The target is a phage tail assembly chaperone-like domain-containing protein from Gammaproteobacteria.

Target sequence: MIKAEYYGSKESEEYQVFLENYWGMVRQKRDELIAKTDWTQVPDVPLTESKKTEFANYRQSLRDIPQNYSHPDDIVWPDMPAEA

Starting antibody Fv, numbered sequentially along each chain: VH: QVQLVQSGAEVKKPGASVKVSCKASGYTFTKRSYHWVRQAPGQGLEWMGRITPGDADTKYAPRLQDRVTMTRDTSTSTVYMELSSLRSEDTAVYYCARLSLFPKKQSYWGQGTTVTVSS VL: DVVMTQSPLSLPVTLGQPASISCKSSQSLEGELGFIFLNWFQQRPGQSPRRLIYEGSKRDSGVPDRFSGSGSGTDFTLKISRVEAEDVGVYYCMQHIQFPLTFGQGTRLEIK

Structure prediction before any mutation:
């Protein structure tokens, strides 16, 4: 994994801009993954209640990523539940 | 507006050292990082390392780390690159640069300093 | 170190015709989030290098739209749709996924 220190020390603007962009990429991926499962949240979706709960928990785990990790390199992305 | 103005050309003998200066104009000298890149005649670009003047933190290319030292003088907004134990293959144009590797940040390069190592 | 290999090293092109420059890396330049850690630089005769393309395909401010970058993984291409006289110079790819930063050998573009 690329290290931000190539751009500057942690006190530098280059390092801080890199970290901000990196978190921006994380949020974009999170939003895309959430959106891919929006179909599971409509009232008449043909899923069992157990499956609806699995997808709801997955979506919440994604929403919590910025709060649960201080650095993007430490993120463990949750696995999307199987439809069946 | 950022300008990077480098010291003049140098002619050195093998075994000597050279110290190239790069004076930055503009705002935020201590919060920026400055890179050194060299280009031997007819050859490509080689990254040598970088310094962040605020804390004097340095990173050097492993191939050069035993011979390169980068320093700064915050009172004059100047960074320096010193290369010791010069060899003929160190003949090159030496550039200082503020490299922007992301959107919305411009790259700025000095005019280059020619260093010739000959016996 | 990540080795960056460009081809061709010399590229004579007729004015107004397209040009294509290849850059191949010894390892993938894609991060897990899809970021591409590849830049293209142009160095006109007697001048310092200038960034043209960042993130593999995004044009820097002030770069004409006849320049385009593409590619993924280890294979990248810079294209000039219609070469103009001002495009003469040397073009370098550079990776920034791994320490140290490394450049390709350069491709010299000339008008024939």
């Amino acid at each position: 994994m690329i290290k931000a220190e190539y751009y500057g020390s942690k006190e530098s603007e280059e390092y801080q801009v890199f970290l901000e962009n990196y978190w921006g990429m994380v949020r974009q991926k999170r939003d895309e993954l959430i959106a891919k499962t929006d179909w599971t949240q409509v009232p008449d979706v043909p899923l069992t209640e157990s499956k609806k709960t699995e997808f709801a928990n997955y979506r919440q785990s994604l929403r919590d990523i910025p709060q649960n990790y201080s650095h993007p390199d430490d993120i463990v992305w949750p696995d999307m539940p199987a439809e069946a | 507006q950022v300008q990077l103005v480098q010291s003049g050309a140098e002619v050195k003998k093998p075994g000597a050292s050279v110290k190239v200066s790069c004076k930055a104009s503009g705002y935020t000298f201590t919060k920026r990082s400055y890179h050194w890149v060299r280009q031997a005649p007819g050859q490509g670009l080689e990254w040598m390392g970088r310094i962040t003047p605020g804390d004097a933190d340095t990173k050097y290319a492993p191939r050069l780390q035993d011979r390169v030292t980068m320093t700064r003088d915050t009172s004059t907004s100047t960074v320096y690159m010193e290369l010791s134990s010069l060899r003929s293959e160190d003949t090159a144009v030496y550039y200082c640069a503020r490299l922007s590797l992301f959107p919305k940040k411009q790259s700025y390069w000095g005019q280059g300093t020619t260093v010739t190592v000959s016996s | 170190d990540v080795v960056m290999t460009q081809s061709p090293l010399s590229l004579p092109v007729t004015l107004g015709q397209p040009a294509s420059i290849s850059c191949k890396s010894s390892q993938s330049l894609e991060g897990e989030l899809g970021f591409i850690f590849l830049n293209w630089f142009q160095q006109r005769p007697g001048q310092s290098p200038r960034r043209l393309i960042y993130e593999g395909s995004k044009r820097d401010s002030g770069v004409p739209d006849r320049f385009s970058g593409s590619g993924s993984g280890t294979d990248f291409t810079l294209k000039i749709s219609r070469v103009e006289a001002e495009d003469v110079g040397v073009y370098y790819c550079m990776q920034h996924i791994q320490f140290p930063l490394t450049f390709g050998q350069g491709t010299r573009l000339e008008i024939k």

All structures and binding effects described here, however plausible, are computed predictions rather than measurements.

Per the model, VH Arg50Glu with VL Glu32Asp probably lowers affinity for the target. In the starting design, which serves as the template, VH Arg50 in CDR-H2 hydrogen-bonds to the target's Glu5 backbone and rests against its Gly8, while VL Glu32 in CDR-L1 grazes target Met1 and Lys29. The variant cannot be placed reliably, so repulsion between VH Glu50 and target Glu5 is only a possible cause.

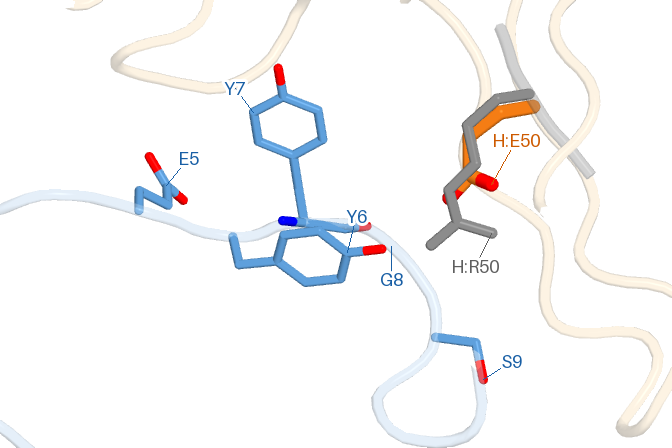
VH Arg50Glu beside target Glu5 to Ser9, with the old side chain in gray, the new one in orange and target residues in blue. Here and below, any dashes link polar atoms that lie close in one sampled model; only those that persist from model to model count as bonds in the text.

The model indicates that VL Phe35Met with VL Phe99Leu strengthens the interface. In CDR-L1, VL Met35 keeps the contact with target Met25 and adds target Tyr22, perhaps because a flexible side chain fits the helix better than a ring. In CDR-L3, VL Leu99 still meets target Tyr6, though without the backbone hydrogen bond. VL Glu32 and Phe37 gain packing against target Tyr22 and Phe18, respectively. Neither mutation can be credited alone, and both enter the template.

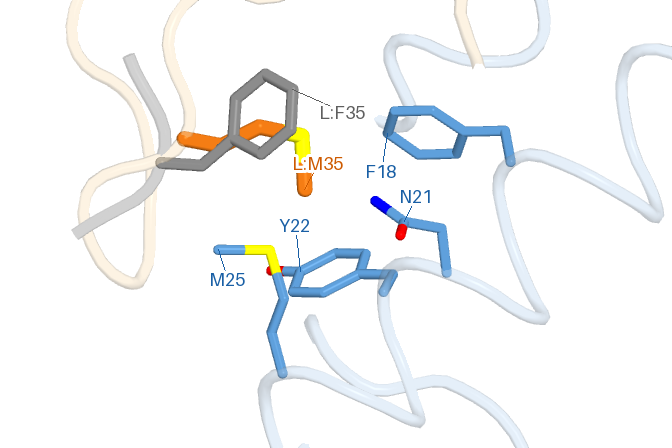
VL Phe35Met with target Phe18, Asn21, Tyr22 and Met25.

With VH Thr52His and VH Phe102Tyr, predicted binding goes down. VH Thr52 in CDR-H2 hydrogen-bonds to the backbone of target Ser9, whereas histidine lies against target Gly8 and Ser12. VH Asp55 also loses its hydrogen bond to target Ser9. In CDR-H3, VH Tyr102 retains target Phe18 and adds a hydrogen bond to target Asn21, so the disturbed loop contacts seem the likelier cause.

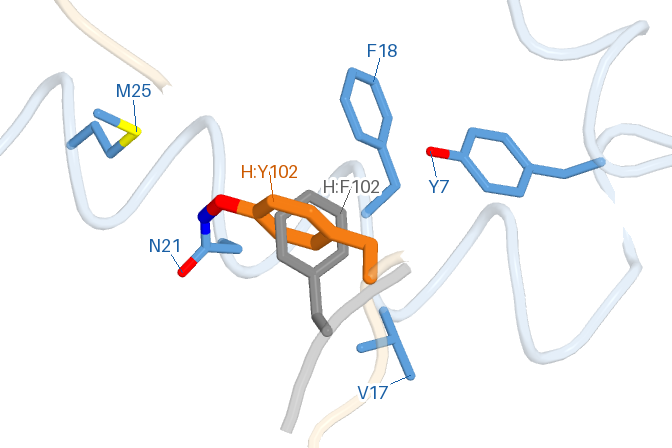
VH Phe102Tyr with target Tyr7, Val17, Phe18, Asn21 and Met25.

Versus the template, the VL Glu55Thr, VL Leu99Ala variant is predicted to be the weaker binder. VL Glu55 in CDR-L2 only brushes target Asn21, while VL Leu99 sits against target Tyr6. Neither replacement holds a lasting contact. Alanine is plausibly too short to reach the tyrosine ring from this position.

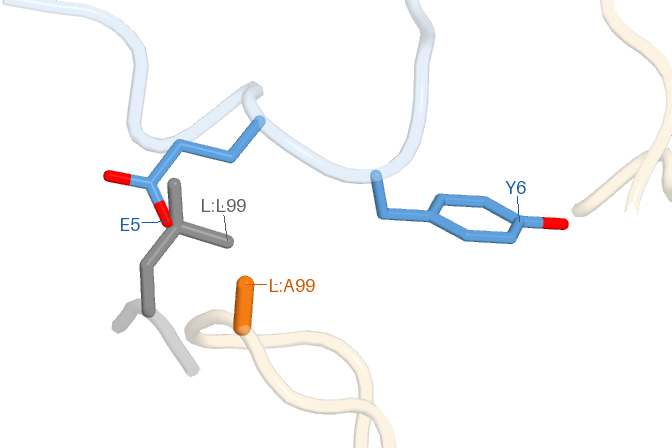
VL Leu99Ala with target Glu5 and Tyr6.

In the VH Arg50Phe, VH Leu101Asp variant, modelled recognition of the target is essentially intact. VH Phe50 lies against target Glu5 and Gly8 without arginine's hydrogen bond. In CDR-H3, VH Asp101 gives up leucine's contact with target Tyr7 and scarcely reaches target Glu14. New packing of VH His35 and Leu99 against target Tyr6 may offset these losses. The template is unchanged.

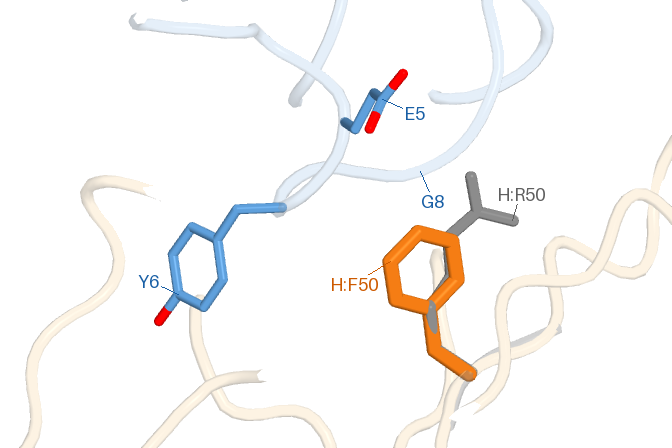
VH Arg50Phe with target Glu5, Tyr6 and Gly8, the old binder superposed on the new pose.

Per the model, VH Leu101Phe with VH Phe102Pro probably does little to alter affinity. VH Phe101 extends beyond target Tyr7 to target Val17, Phe18 and Asn21, while VH Pro102 loses target Phe18 and only skims target Val17. One CDR-H3 ring appears to stand in for the other. Neither mutation is kept.

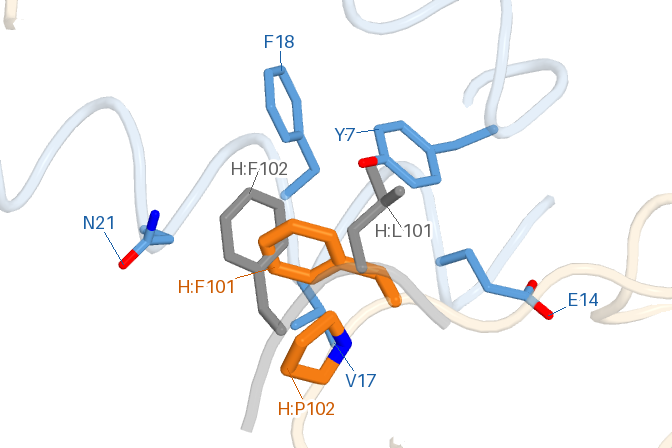
VH Leu101Phe and Phe102Pro with target Tyr7, Glu14, Val17, Phe18 and Asn21.

The model indicates that VH Thr52Asp with VH Leu101Phe weakens the interface. VH Phe101 here contacts only target Tyr7, as leucine does. VH Asp52 hydrogen-bonds to both the backbone and side chain of target Ser9, but VH Asp55 loses its bond to that serine, and VH Arg32 its salt bridge to target Glu13. The added carboxylate may compete with VH Asp55 and unsettle the surrounding polar network.

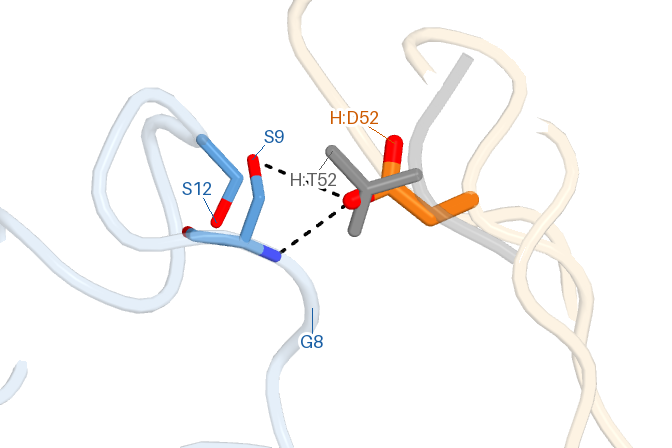
VH Thr52Asp with target Gly8, Ser9 and Ser12.

With VH Leu101Tyr and VL Leu33Asp, predicted binding falls sharply. In the template, VH Leu101 contacts target Tyr7, and VL Leu33 in CDR-L1 nestles among target Tyr22, Met25, Val26 and Lys29. No dependable structure emerges for the variant. Since VH position 101 accepts a ring in another variant, a charge on this largely hydrophobic helical patch is the more likely problem.

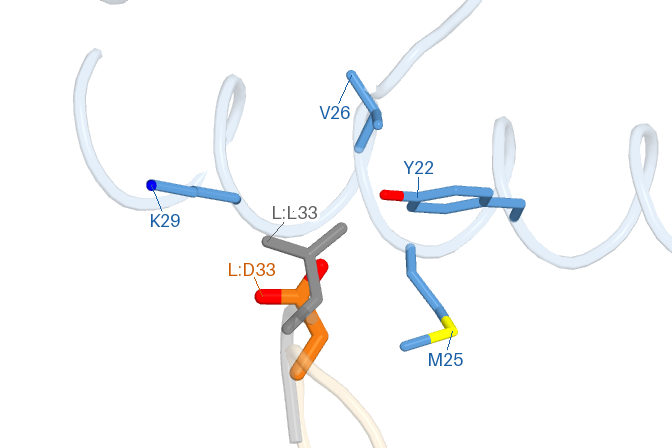
VL Leu33Asp with target Tyr22, Met25, Val26 and Lys29.

Versus the template, the VL Gln98Phe, VL Leu101Trp variant is expected to bind about equally well. Within CDR-L3, position 98 stays peripheral, grazing target Tyr6 and now target Met1. VL Trp101 reaches target Tyr6 and Tyr7, where leucine has no persistent contact. The added packing brings no evident benefit, which the contacts do not explain, and the template stands.

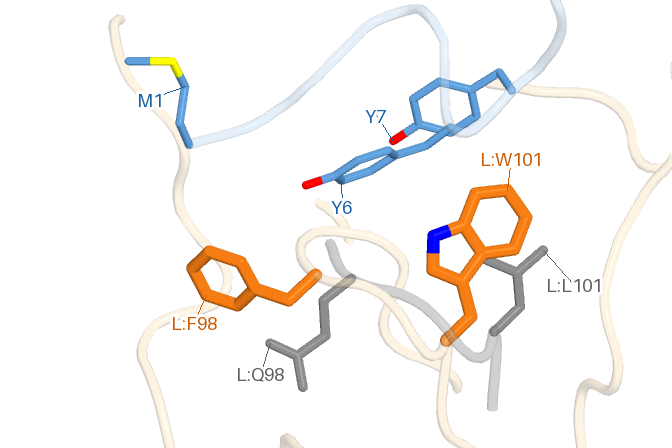
VL Leu101Trp and Gln98Phe with target Met1, Tyr6 and Tyr7.

In the VH Leu101Ile, VH Phe102Tyr variant, computed recognition is about the same. VH Ile101 keeps target Tyr7 and adds target Phe18, while VH Tyr102 spreads from target Phe18 to the nearby Val17 and Asn21. These conservative mutations presumably preserve the hydrophobic face of CDR-H3, but they are not carried forward.

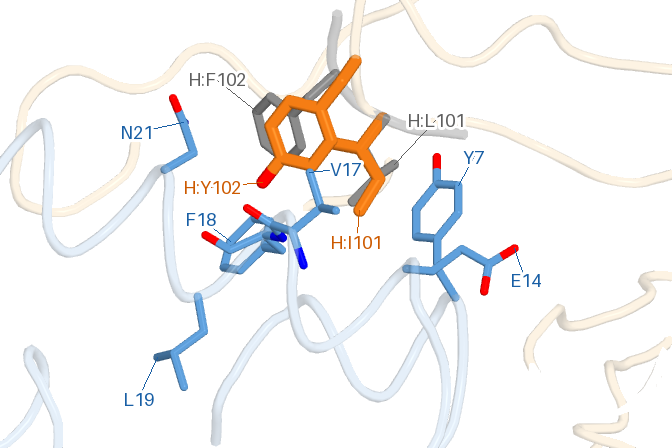
VH Phe102Tyr and Leu101Ile with target Tyr7, Val17, Phe18 and Asn21.

Per the model, VL Phe37Tyr with VL Gln98Glu probably leaves affinity much as it is. In CDR-L1, VL Tyr37 maintains the ring contact with target Phe18 and also meets target Lys3. VL Glu98, like glutamine, hardly reaches target Tyr6. Retaining the ring and altering an edge position apparently costs little. The template is retained.

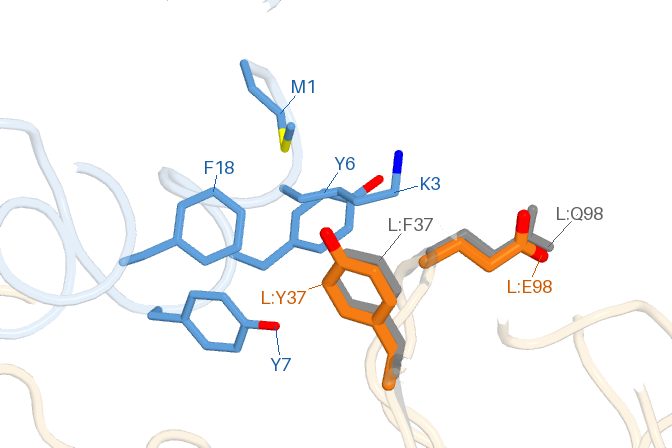
VL Phe37Tyr and Gln98Glu with target Met1, Lys3, Tyr6, Tyr7 and Phe18.

The model indicates that VH Lys59Asn with VL Leu99Phe weakens the interface. VH position 59 in CDR-H2 trades a glancing contact with target Glu5 for one with target Tyr6. The restored VL Phe99 contacts target Tyr7 as well as Tyr6, but VH Thr52, VH Asp55 and VL Glu32 lose packing against target Ser9, Glu11 and Tyr22, respectively. The bulkier ring may shift the target, or the lysine's charge may matter near target Glu5.

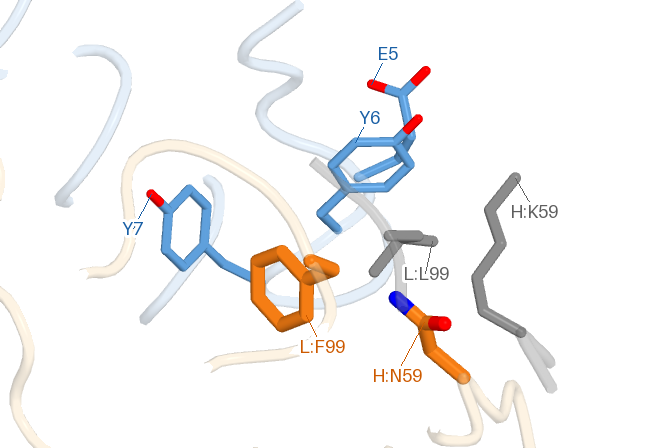
VL Leu99Phe and VH Lys59Asn with target Glu5, Tyr6 and Tyr7.

With VH Thr52Gly and VL Leu99Ile, predicted binding declines. VL Ile99 stays against target Tyr6 and adds a backbone hydrogen bond to it. VH Gly52, however, loses threonine's hold on target Ser9, and VH Asp55 parts from target Ser9 and Glu11. As in the histidine and aspartate variants, replacing VH Thr52 seems to disturb how CDR-H2 seats this target loop.

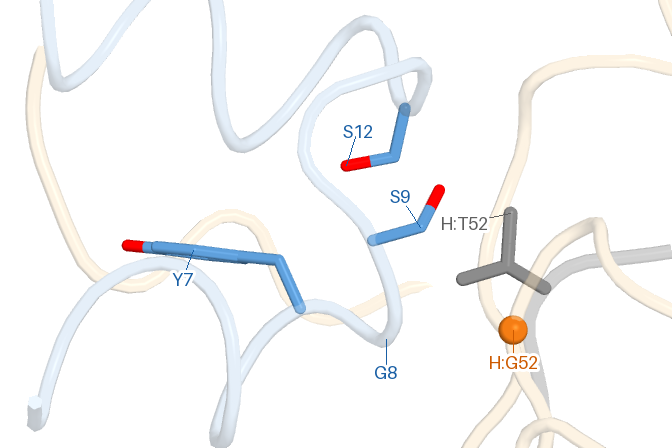
VH Thr52Gly with target Tyr7, Gly8, Ser9 and Ser12.

Versus the template, the VH Thr52Asn, VL Phe37His variant is predicted to be a much weaker binder. Its position on the target is too uncertain for contacts to be assigned. Asparagine may disrupt the fit of VH position 52 against target Ser9, and the more polar histidine may be a poor substitute for VL Phe37 against target Phe18. The two effects cannot be separated.

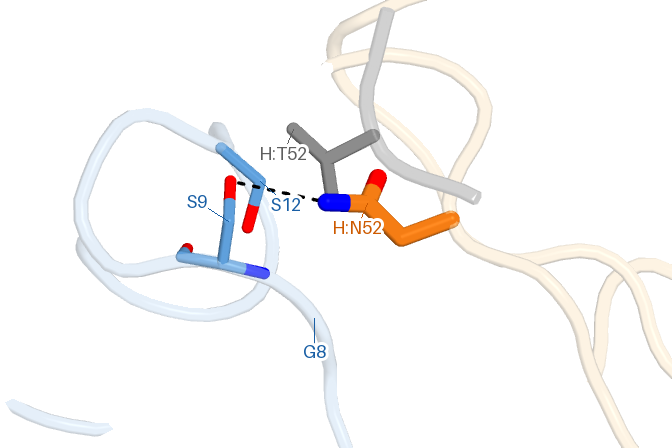
VH Thr52Asn with target Gly8, Ser9 and Ser12.

In the VL Gly31Asp, VL Leu101Ala variant, modelled recognition is far better. Neither original residue engages the target consistently. In CDR-L1, VL Asp31 forms a salt bridge with target Lys3, and both hydrogen-bonds to and lies against target Tyr22. VL Ala101 contacts target Tyr6, whose backbone gains a hydrogen bond from VH His35. The carboxylate plausibly complements the lysine and tyrosine, while the small alanine may let the target settle closer, although neither is tested alone. Both mutations enter the template.

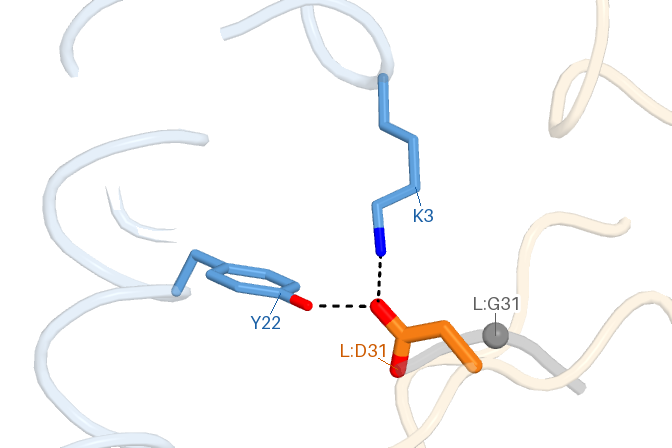
VL Gly31Asp with target Lys3 and Tyr22.

Per the model, VH Leu101Phe with VH Phe102Pro probably makes little difference to the affinity of this new template. VH Leu101 now covers target Tyr7, Val17 and Phe18, and phenylalanine does the same. VH Phe102 meets target Glu13 and Val17, whereas proline only brushes the valine. The result again suggests tolerance in this part of CDR-H3, and the pair is not adopted.

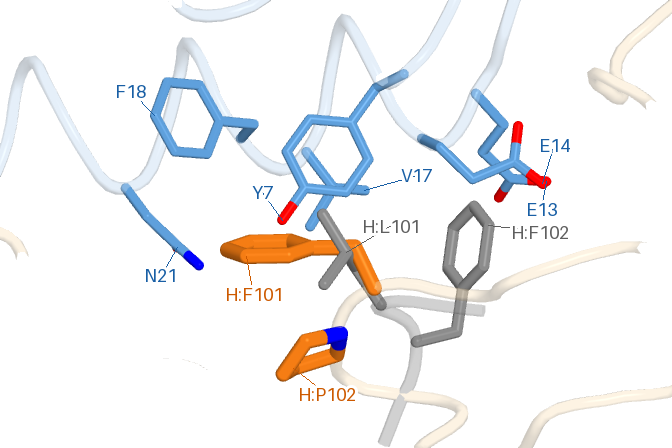
VH Leu101Phe and Phe102Pro with target Tyr7, Glu13, Val17 and Phe18.

The model indicates that VH Arg32Gly with VH Ser33Lys greatly weakens the interface. In CDR-H1, glycine removes the salt bridges from VH Arg32 to target Glu13 and Glu14. VH Lys33 leans on target Tyr7 but lacks serine's hydrogen bonds to that residue's backbone and to target Ser12. VH His35 and Arg50 also lose bonds to the target backbone. Lost charge pairing and crowding by the longer side chain may both contribute.

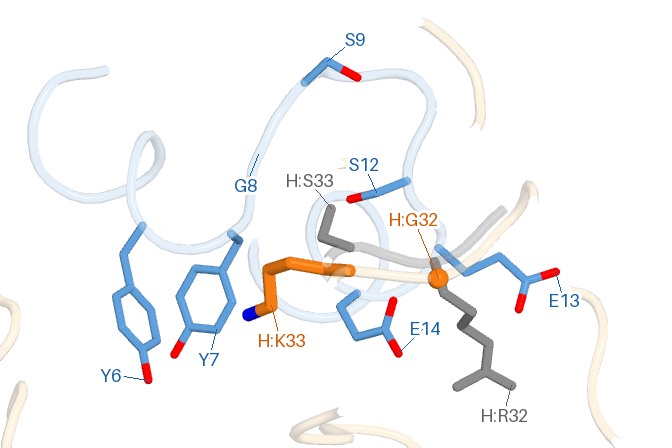
VH Ser33Lys and Arg32Gly with target Tyr6 to Ser9 and Ser12 to Glu14.

With VH Lys31His and VL Phe37Pro, predicted binding drops steeply. In CDR-H1, VH His31 preserves lysine's contacts with target Glu13 and adds a hydrogen bond to the target's Glu11 backbone. VL Pro37 keeps target Lys3 but loses target Phe18, and the VL Glu32 salt bridge moves from target Lys3 to Lys29. The missing ring, perhaps with distortion of CDR-L1 by proline, is the likelier explanation.

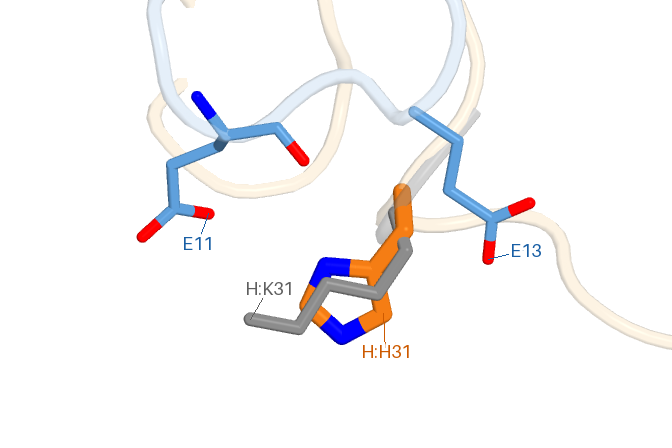
VH Lys31His with target Glu11 and Glu13.

The best design overall carries VL Gly31Asp, Phe35Met, Phe99Leu and Leu101Ala, with VH unchanged. It is predicted to bind far better than the starting design, and its interface is modelled with moderate confidence.

Final sequence: VH: QVQLVQSGAEVKKPGASVKVSCKASGYTFTKRSYHWVRQAPGQGLEWMGRITPGDADTKYAPRLQDRVTMTRDTSTSTVYMELSSLRSEDTAVYYCARLSLFPKKQSYWGQGTTVTVSS VL: DVVMTQSPLSLPVTLGQPASISCKSSQSLEDELGMIFLNWFQQRPGQSPRRLIYEGSKRDSGVPDRFSGSGSGTDFTLKISRVEAEDVGVYYCMQHIQLPATFGQGTRLEIK

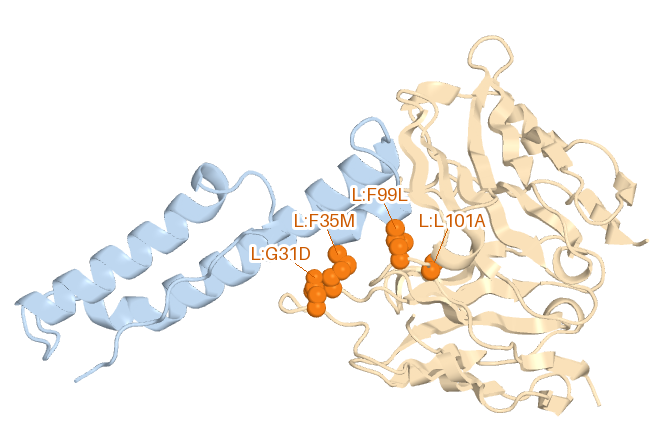
The final complex, with the target in pale blue, the binder in pale orange and side chains that differ from the start as orange spheres.

Because mutations come in pairs, the preferences of individual positions are inferences. Against the target's helical face from Phe18 to Lys29, the predictions favor a hydrophobic CDR-L1, with leucine at VL 33, methionine at VL 35 and phenylalanine or tyrosine at VL 37. They also favor aspartate at VL 31 to pair with target Lys3 and Tyr22. Around target Tyr6, the preferred combination is a medium-sized leucine at VL 99 and a small alanine at VL 101.

On VH, the predictions favor keeping the polar contacts: Arg32 against target Glu13 and Glu14, and the short side chains of VH Ser33, Thr52 and Asp55 hydrogen-bonding along target Tyr7 to Ser12. VH 101, VH 102 and VL 98 allow more freedom, although extra bulk there brings no clear predicted gain. The changes to avoid are replacing VH Thr52, losing VH Arg32 and Ser33 together, placing an acidic residue at VL 33 or possibly VH 50, trimming VL 99 to alanine, and putting histidine or proline at VL 37.